A tyrosine on one of the target's helices lies at the centre of this site, met by side chains from each of a nanobody's binding loops. The target is a bacterial HTH cro/C1-type domain-containing protein. Every structure and binding outcome here is computed; none is measured.

The target sequence: MGIKVCLEDVLKKRGMTSKELCKLVNITEANLSVLRSGKAKGVRFHTINRICYYLDCDVGDILKFDGNLEEEDDHET

The starting nanobody: QLQLVESGGGLVQAGGSMRLSCAASRNYEFDAMGWHRQAPGKQRELVAKIVLGLTNYADSVKGRFTISRDNTKNTVYLQMNSLKVEDTAVYYCAAVLAENQRMYWGQGTQVTVSS

In silico complex, binder last:
Amino acid sequence: MGIKVCLEDVLKKRGMTSKELCKLVNITEANLSVLRSGKAKGVRFHTINRICYYLDCDVGDILKFDGNLEEEDDHET
Amino acid sequence: QLQLVESGGGLVQAGGSMRLSCAASRNYEFDAMGWHRQAPGKQRELVAKIVLGLTNYADSVKGRFTISRDNTKNTVYLQMNSLKVEDTAVYYCAAVLAENQRMYWGQGTQVTVSS
């Protein structure tokens, strides 16, 4: 986990649907879903820039850190 | 060719009002239209924008400035009330063209607020 894209609160505040945001940012709803789930391995700064622009928010409003380091399980065996 | 033409700038006394206008040279589809400003020695900053009918304002101008578009959505306005000396800047019209998703800028118009 570690970092994920969190859009629910910001989309609600702005009155914009995820479909509308995807059109403006030029990404698919499937790609957005992967980003929001925390399973994406990366996101382009360009994409974050456009999300923040169209939703009128800061990076900290949409990227959340949960305190975990993804590489914590280097267990034995 | 897309051109954005600003008008309405000039000299105004503090506490006064001024209205800026920006017209696109042709009927284009814009994902966003808005205004930025740059004071001497400062970076250009967003003042106000409209995205899908949603308006956004910099904190420094909330409650004093109002952005709007006309029914054709080819012209954007900035109504500036209760002007302060700190509002002195060159004001730039900006628009994001839907076709290529790029931002285009007007030439800028000087707004000077004197005490």
């Amino acid at each position: 986990m570690g970092i994920k894209v969190c859009l629910e609160d910001v989309l609600k505040k702005r009155g914009m649907t995820s479909k509308e945001l995807c059109k403006l940012v030029n990404i698919t709803e499937a790609n957005l879903s992967v980003l929001r789930s925390g399973k994406a391995k990366g996101v382009r700064f360009h994409t974050i820039n456009r999300i923040c622009y169209y939703l009128d928010c800061d990076v900290g409003d949409i990227l959340k850190f949960d305190g975990n380091l993804e590489e914590e399980d280097d267990h034995e065996t | 060719q897309l051109q954005l033409v600003e008008s309405g700038g000039g000299l105004v006394q503090a506490g006064g009002s001024m209205r800026l206008s920006c017209a696109a040279s042709r009927n284009y589809e814009f994902d966003a239209m808005g205004w930025h400003r740059q004071a001497p020695g400062k970076q250009r900053e967003l003042v106000a924008k409209i995205v899908l009918g949603l308006t956004n304002y910099a904190d420094s101008v909330k409650g004093r400035f109002t952005i709007s578009r006309d029914n054709t959505k080819n012209t954007v306005y900035l109504q500036m009330n209760s002007l302060k000396v700190e509002d002195t800047a060159v004001y730039y019209c900006a628009a994001v063209l839907a076709e290529n998703q790029r931002m285009y800028w007007g030439q800028g118009t000087q707004v000077t607020v004197s005490s």

Numbering is sequential along each chain, not by an antibody scheme. The central tyrosine is the target's Tyr53, and the binder surrounds it with Ala32 of CDR1, Lys49 of CDR2, and Val96 and Met103 of CDR3. The site also includes the target's Arg50, Tyr54 and Asp56, and a stretch from Arg14 to Asn26. Each variant is made from the working design, the best so far, and compared with it.

The first variant changes the binder's asparagine 56 to phenylalanine, in CDR2, and is expected to be a stronger binder. Asn56 lies against the target's Asp56 and hydrogen-bonds to it. The ring gives up that bond but keeps the packing and also reaches the target's Arg14. Aromatic rings often sit well against arginine, which may outweigh the lost bond. Phe56 enters the working design.

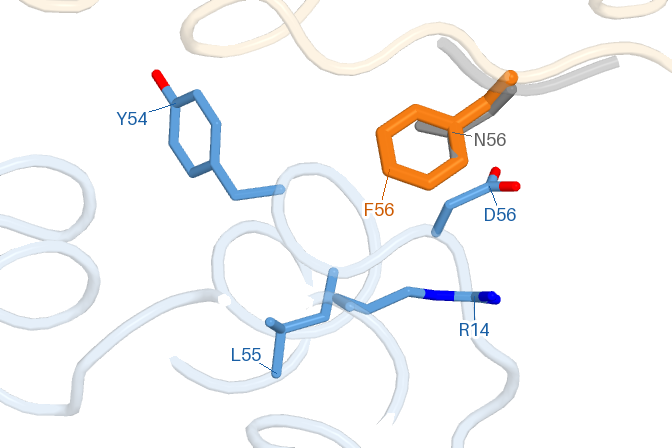
Asparagine 56 to phenylalanine, with the old side chain gray, the new one orange, and the target's Arg14, Tyr54, Leu55 and Asp56 blue. In every panel, a dashed line is a polar contact in that particular model; the discussion ignores those that don't recur across predictions.

Changing alanine 32 to phenylalanine, in CDR1, is expected to give a much weaker binder. The alanine's methyl group rests on the target's Tyr53, whereas the variant cannot be placed reliably on the target at all. A likely reading is that the gap has no room for a ring. Ala32 stays.

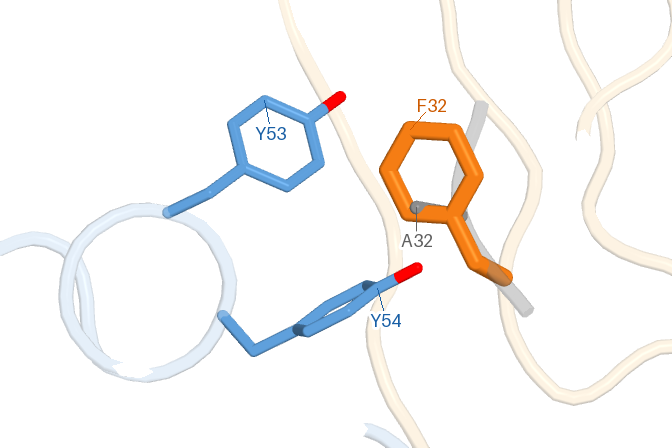
Alanine 32 to phenylalanine, beside the target's Tyr53 and Tyr54.

With valine 51 to tryptophan in CDR2 and valine 96 to aspartate in CDR3, the nanobody is expected to be a weaker binder. Val51 leans on the target's Tyr54 and Val96 on its Tyr53, and the variant yields no dependable arrangement. Either bulk at 51 or charge at 96 could spoil these nonpolar contacts, but their effects cannot be separated. Both valines are retained.

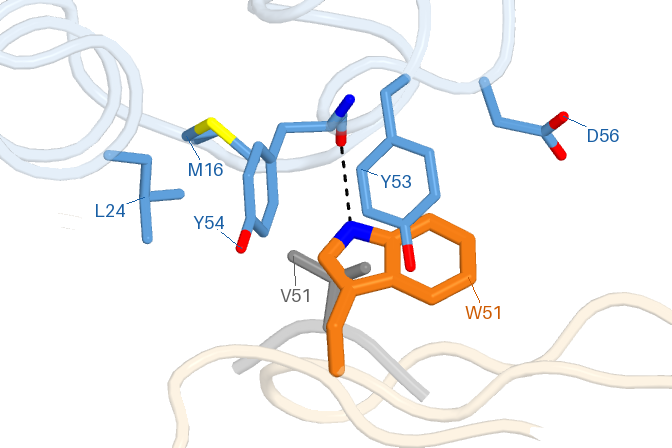
Valine 51 to tryptophan, among the target's Met16, Leu24, Tyr53, Tyr54 and Asp56.

Leucine 54 to glutamine, in CDR2, leaves predicted binding about the same. The leucine only grazes the target's Arg14 and Met16, while glutamine lies against Arg14 and hydrogen-bonds to its backbone. However, the binder's Leu52 loses touch with the target's Glu20 and Leu24, so gain and loss may cancel. The working design keeps Leu54.

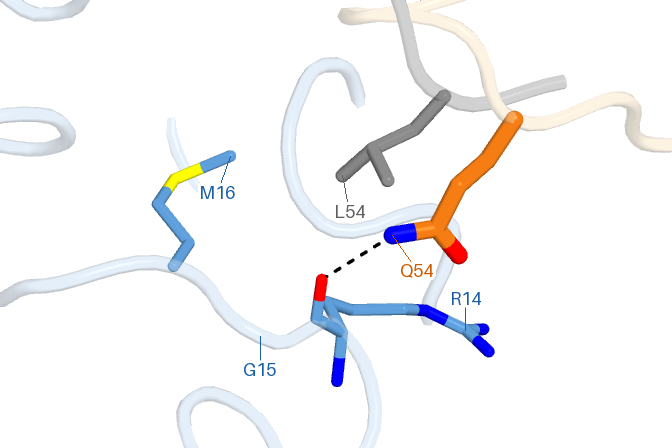
Leucine 54 to glutamine, near the target's Arg14, Gly15 and Met16.

A variant with glutamine 101 to phenylalanine, in CDR3, is expected to be neither stronger nor weaker. Gln101 hydrogen-bonds to the target's backbone at Lys23 and Leu24 and rests on Arg50. The ring instead lies against the target's Leu24 and Asn26, while the bond from the binder's backbone to Arg50 survives. Nonpolar contact seems to substitute evenly for polar contact, and Gln101 stays.

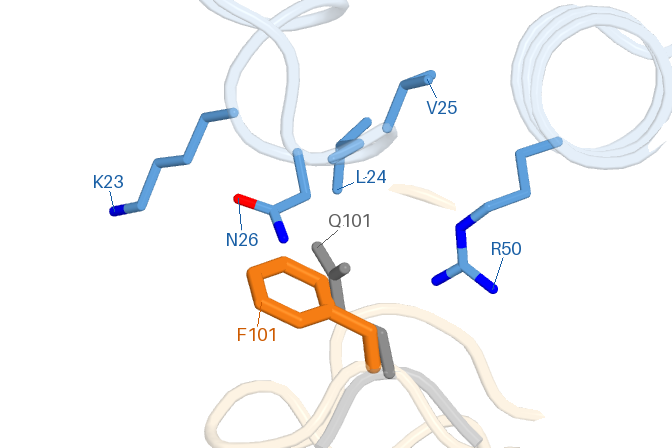
Glutamine 101 to phenylalanine, with the target's Lys23, Leu24, Asn26 and Arg50.

Valine 96 to tryptophan is expected to make a much weaker binder. Valine sits against the target's Tyr53, but with tryptophan no trustworthy complex emerges. The large indole probably disturbs the fit around that tyrosine, and the replacement is dropped.

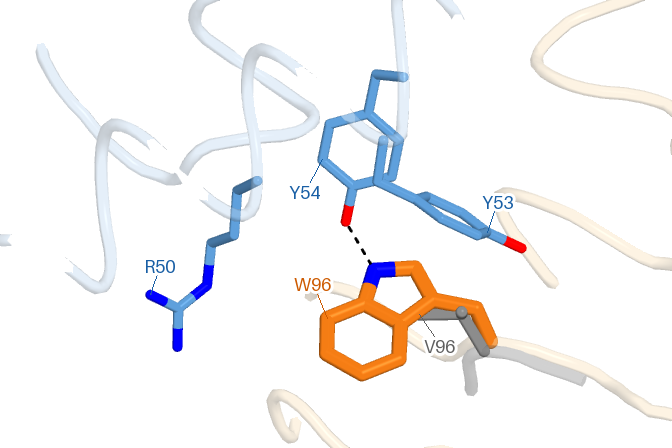
Valine 96 to tryptophan, beside the target's Arg50, Tyr53 and Tyr54.

Shortening glutamine 101 to asparagine is expected to give a binder of similar strength. Asn101 keeps the bond to the target's Leu24 backbone and its own backbone bond to Arg50. It loses the Lys23 bond and the packing on Arg50, and forms side-chain hydrogen bonds to the target's Arg50 and Tyr54. The amide appears to exchange partners without net benefit, so Gln101 remains.

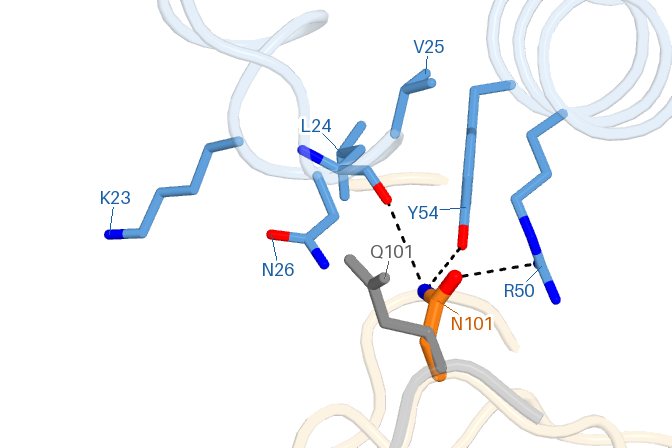
Glutamine 101 to asparagine, with the target's Lys23, Leu24, Arg50 and Tyr54.

Pairing leucine 54 to tyrosine with valine 96 to tyrosine produces what is expected to be a weaker binder. At binder position 54, a light touch becomes packing on the target's Gly15 and Met16, with a hydrogen bond to the Gly15 backbone. At 96, the side chain leaves the target's Tyr53, lies against its Tyr54, and bonds to that residue and the Leu24 backbone. The binder's Gln101 also loses its backbone bond to the target's Arg50. New contacts may be worth less than those they displace, though neither replacement can be blamed alone. Neither is kept.

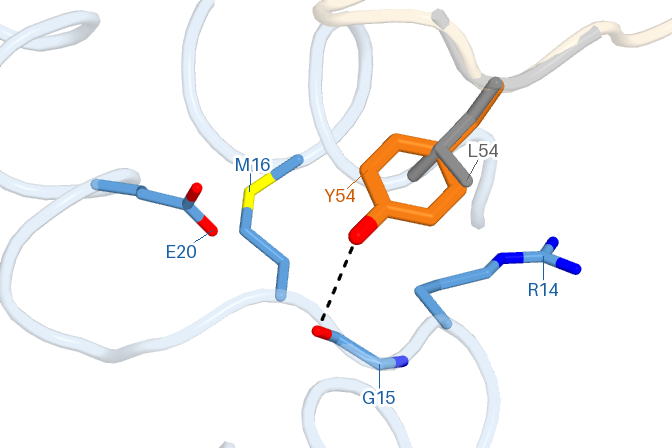
Leucine 54 to tyrosine, near the target's Arg14, Gly15, Met16 and Glu20.

Aspartate 31 to phenylalanine in CDR1, together with lysine 49 to valine in CDR2, is expected to give a much weaker binder. Asp31 rests on the target's Leu24 and Tyr54. Lys49 lies along the target's Tyr53 and Asp56, hydrogen-bonding to the backbone of the former and making a salt bridge with the latter. The variant has no reliable placement. Valine cannot supply those polar interactions, but the ring at 31 could also contribute. The pair is set aside.

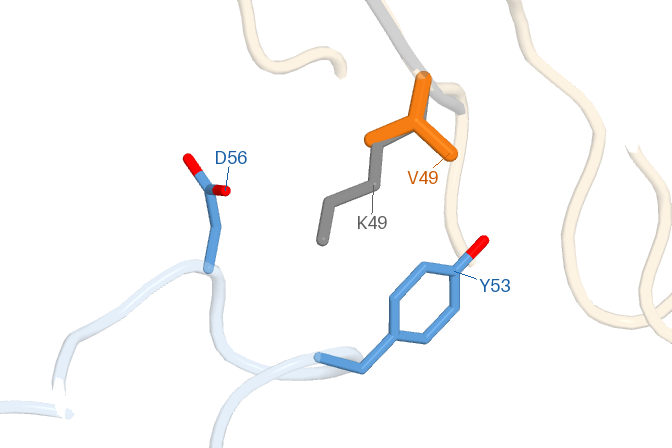
Lysine 49 to valine, with the variant laid onto the earlier design's pose beside the target's Tyr53 and Asp56.

After a change of alanine 32 to leucine, the nanobody is expected to be a much weaker binder. Alanine's contact with the target's Tyr53 gives way to an uncertain complex, as it does with phenylalanine. Since an aliphatic and an aromatic side chain fare alike, size is the probable cause. Ala32 is retained.

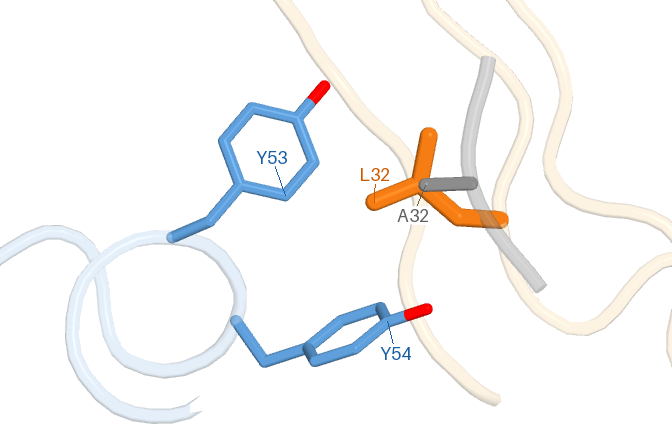
Alanine 32 to leucine, next to the target's Tyr53 and Tyr54.

The variant carrying glycine 53 to arginine, in CDR2, is expected to be a much stronger binder. Glycine has no side chain and makes no lasting contact. Arginine reaches across to form a salt bridge with the target's Glu20 and a hydrogen bond to its Gly15 backbone. A long, positive side chain seems well matched to an acid lying near an accessible loop backbone. Arg53 joins Phe56 in the working design.

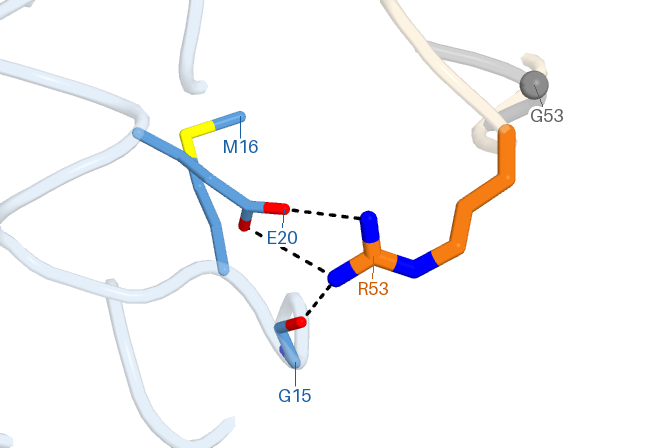
Glycine 53 to arginine, with the target's Gly15, Met16 and Glu20.

Arginine 53 to tyrosine, combined with leucine 54 to phenylalanine, is expected to yield a weaker binder. The new tyrosine hydrogen-bonds to the target's Glu20 but lacks the salt bridge and the Gly15 bond. Phe54 lies on the target's Gly15 and Met16, where leucine lies on Arg14. Farther off, the binder's Gln101 gains a bond to the target's Arg50 and loses contact with Asn26. The missing charge pair is a plausible cause, though it is not isolated. Arg53 and Leu54 stay.

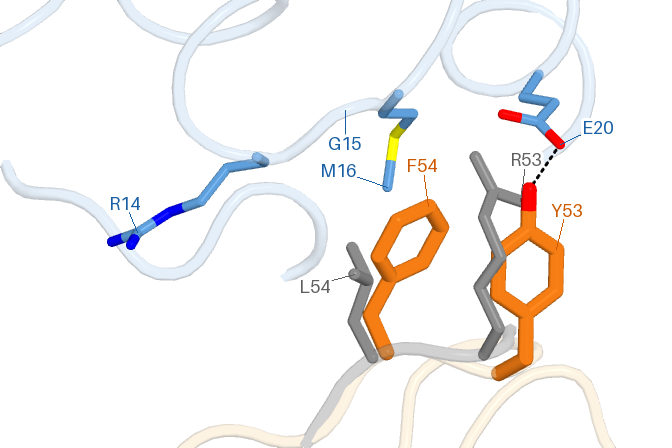
Arginine 53 to tyrosine and leucine 54 to phenylalanine, near the target's Arg14, Gly15, Met16 and Glu20.

Glutamine 101 to phenylalanine, now in the presence of Arg53, is expected to leave binding essentially unchanged. The hydrogen bond to the target's Leu24 backbone disappears, while packing on Asn26 and the backbone bond to Arg50 persist. This suggests that the amide is dispensable, but the ring offers no advantage and is not adopted.

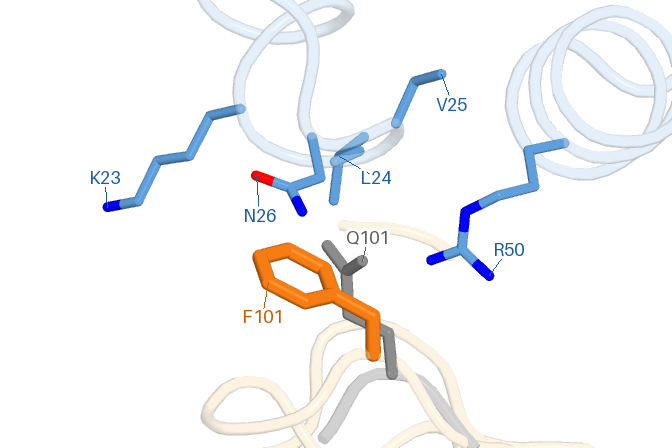
Glutamine 101 to phenylalanine, alongside the target's Lys23 through Asn26 and Arg50.

With aspartate 31 to tryptophan, the variant is expected to be a comparable binder. Aspartate touches the target's Leu24 and Tyr54, and tryptophan its Lys23 and Leu24. Meanwhile the binder's Leu54 picks up the target's Met16, and Gln101 loses its bond to the Leu24 backbone. Position 31 apparently has room for bulk without rewarding it. The working design is unchanged.

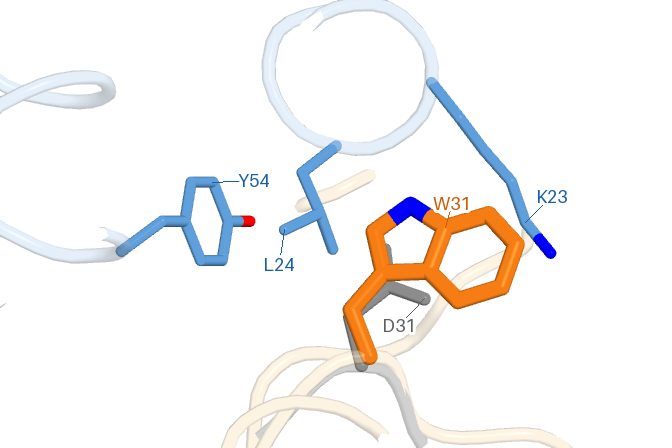
Aspartate 31 to tryptophan, beside the target's Lys23, Leu24 and Tyr54.

Changing both lysine 49 to asparagine and valine 51 to methionine is expected to make a much weaker binder. The original residues engage the target's Tyr53, Tyr54 and Asp56, and the variant settles into no convincing arrangement. Asparagine is short and neutral, so it cannot replace the salt bridge, and methionine may fit poorly where valine sits. Either could matter, and both are discarded.

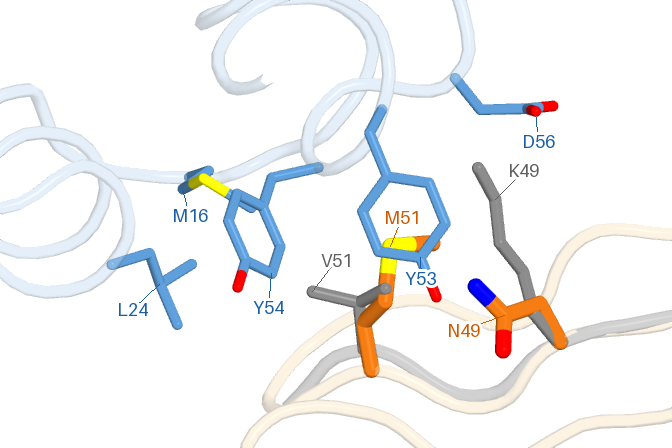
Lysine 49 to asparagine and valine 51 to methionine, laid onto the earlier design's pose among the target's Met16, Leu24, Tyr53, Tyr54 and Asp56.

A variant joining aspartate 31 to asparagine with threonine 55 to serine, in CDR2, is expected to be a stronger binder. Asn31 keeps the packing on the target's Leu24 and Tyr54 and adds hydrogen bonds to the Leu24 backbone and to Tyr54. The binder's Glu29 also gains a salt bridge with the target's Lys23. Position 55 makes no consistent contact before or after. An amide can donate hydrogen bonds where a carboxylate cannot, which offers an explanation, but the gain belongs to the pair. Both are carried forward.

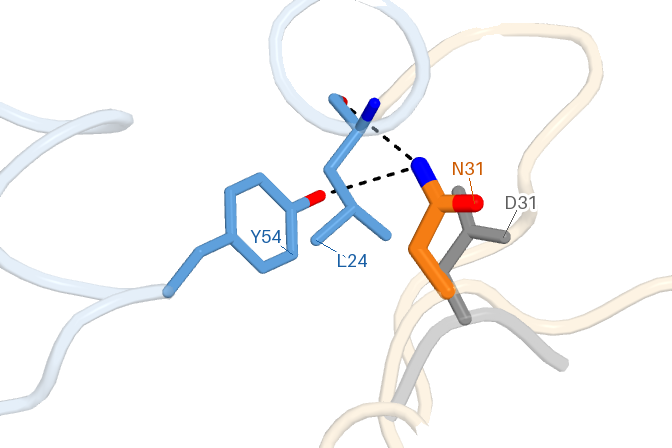
Aspartate 31 to asparagine, with the target's Leu24 and Tyr54.

On its own, lysine 49 to valine is expected to give a much weaker binder. Valine merely brushes the target's Tyr53, and the backbone hydrogen bond, the salt bridge to Asp56 and the close packing are gone. Here the loss can be assigned to position 49, which seems to need lysine's reach and charge. Lys49 stays.

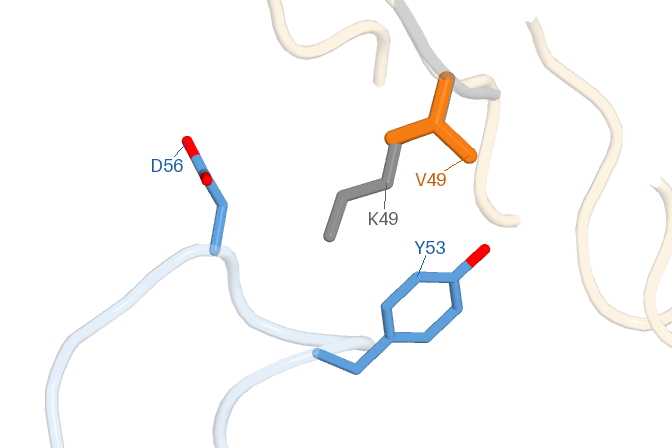
Lysine 49 to valine, next to the target's Tyr53 and Asp56.

Glutamine 101 to tryptophan makes little difference to predicted binding. The indole keeps contact with the target's Asn26, and the residue bonds to the backbone of Lys23 as well as Leu24, but glutamine's bonds to the target's Arg50 and Tyr54 vanish. The binder's Asn31 also loses its hydrogen bonds. The contacts do not explain why these losses cost so little. Gln101 is retained.

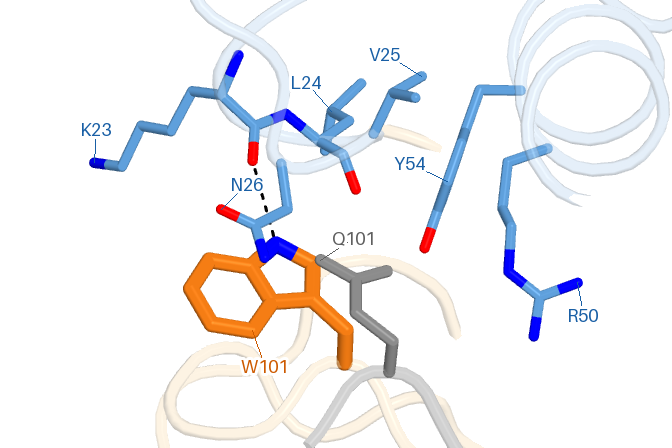
Glutamine 101 to tryptophan, among the target's Lys23, Leu24, Asn26, Arg50 and Tyr54.

Glutamine 101 to asparagine, made in this working design, is expected to give an about equally strong binder. Asn101 preserves the hydrogen bonds to the target's Leu24, Arg50 and Tyr54, and rests on Arg50 and Tyr54 instead of Asn26. The shorter amide seems to do much the same job, and the working design stands.

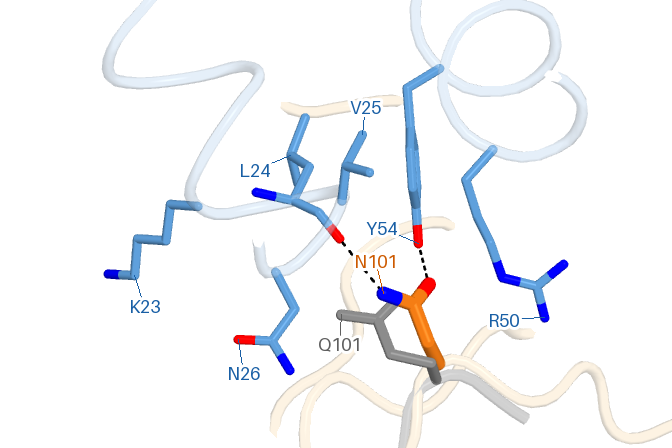
Glutamine 101 to asparagine, near the target's Leu24, Asn26, Arg50 and Tyr54.

The best design overall carries aspartate 31 to asparagine, glycine 53 to arginine, threonine 55 to serine and asparagine 56 to phenylalanine. It is expected to be a much stronger binder than the starting nanobody, and its interface is modelled with confidence.

Its sequence: QLQLVESGGGLVQAGGSMRLSCAASRNYEFNAMGWHRQAPGKQRELVAKIVLRLSFYADSVKGRFTISRDNTKNTVYLQMNSLKVEDTAVYYCAAVLAENQRMYWGQGTQVTVSS

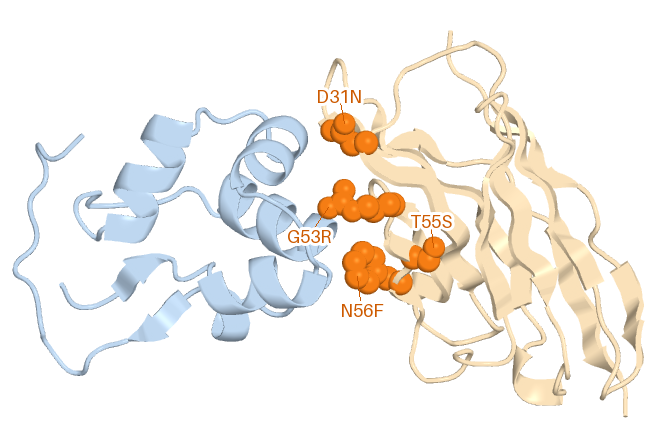
The whole final complex, with the target pale blue, the binder pale orange, and the side chains that differ from the start as orange spheres.

Against this target, the predictions favor a close fit around its Tyr53 and Tyr54, supplied by the binder's compact Ala32, Val51 and Val96 together with Met103. They also favor long, positive side chains facing the target's acids: Lys49 for Asp56 and Arg53 for Glu20, each also bonding to the target's backbone. Around these, the binder is predicted to benefit from an aromatic ring at 56, against the target's Arg14, and from a neutral amide at 31, tested only together with Ser55.

Binder position 101 accepts amides and aromatic rings with little predicted change, and 54 takes glutamine about as well as leucine. The replacements to avoid are larger side chains at 32, tryptophan at 96 and the loss of Lys49. Bulkier residues at 51, aspartate or tyrosine at 96, and aromatic rings at 53 or 54 also appear in variants predicted to be weaker, though only in pairs, so the evidence against each is less direct.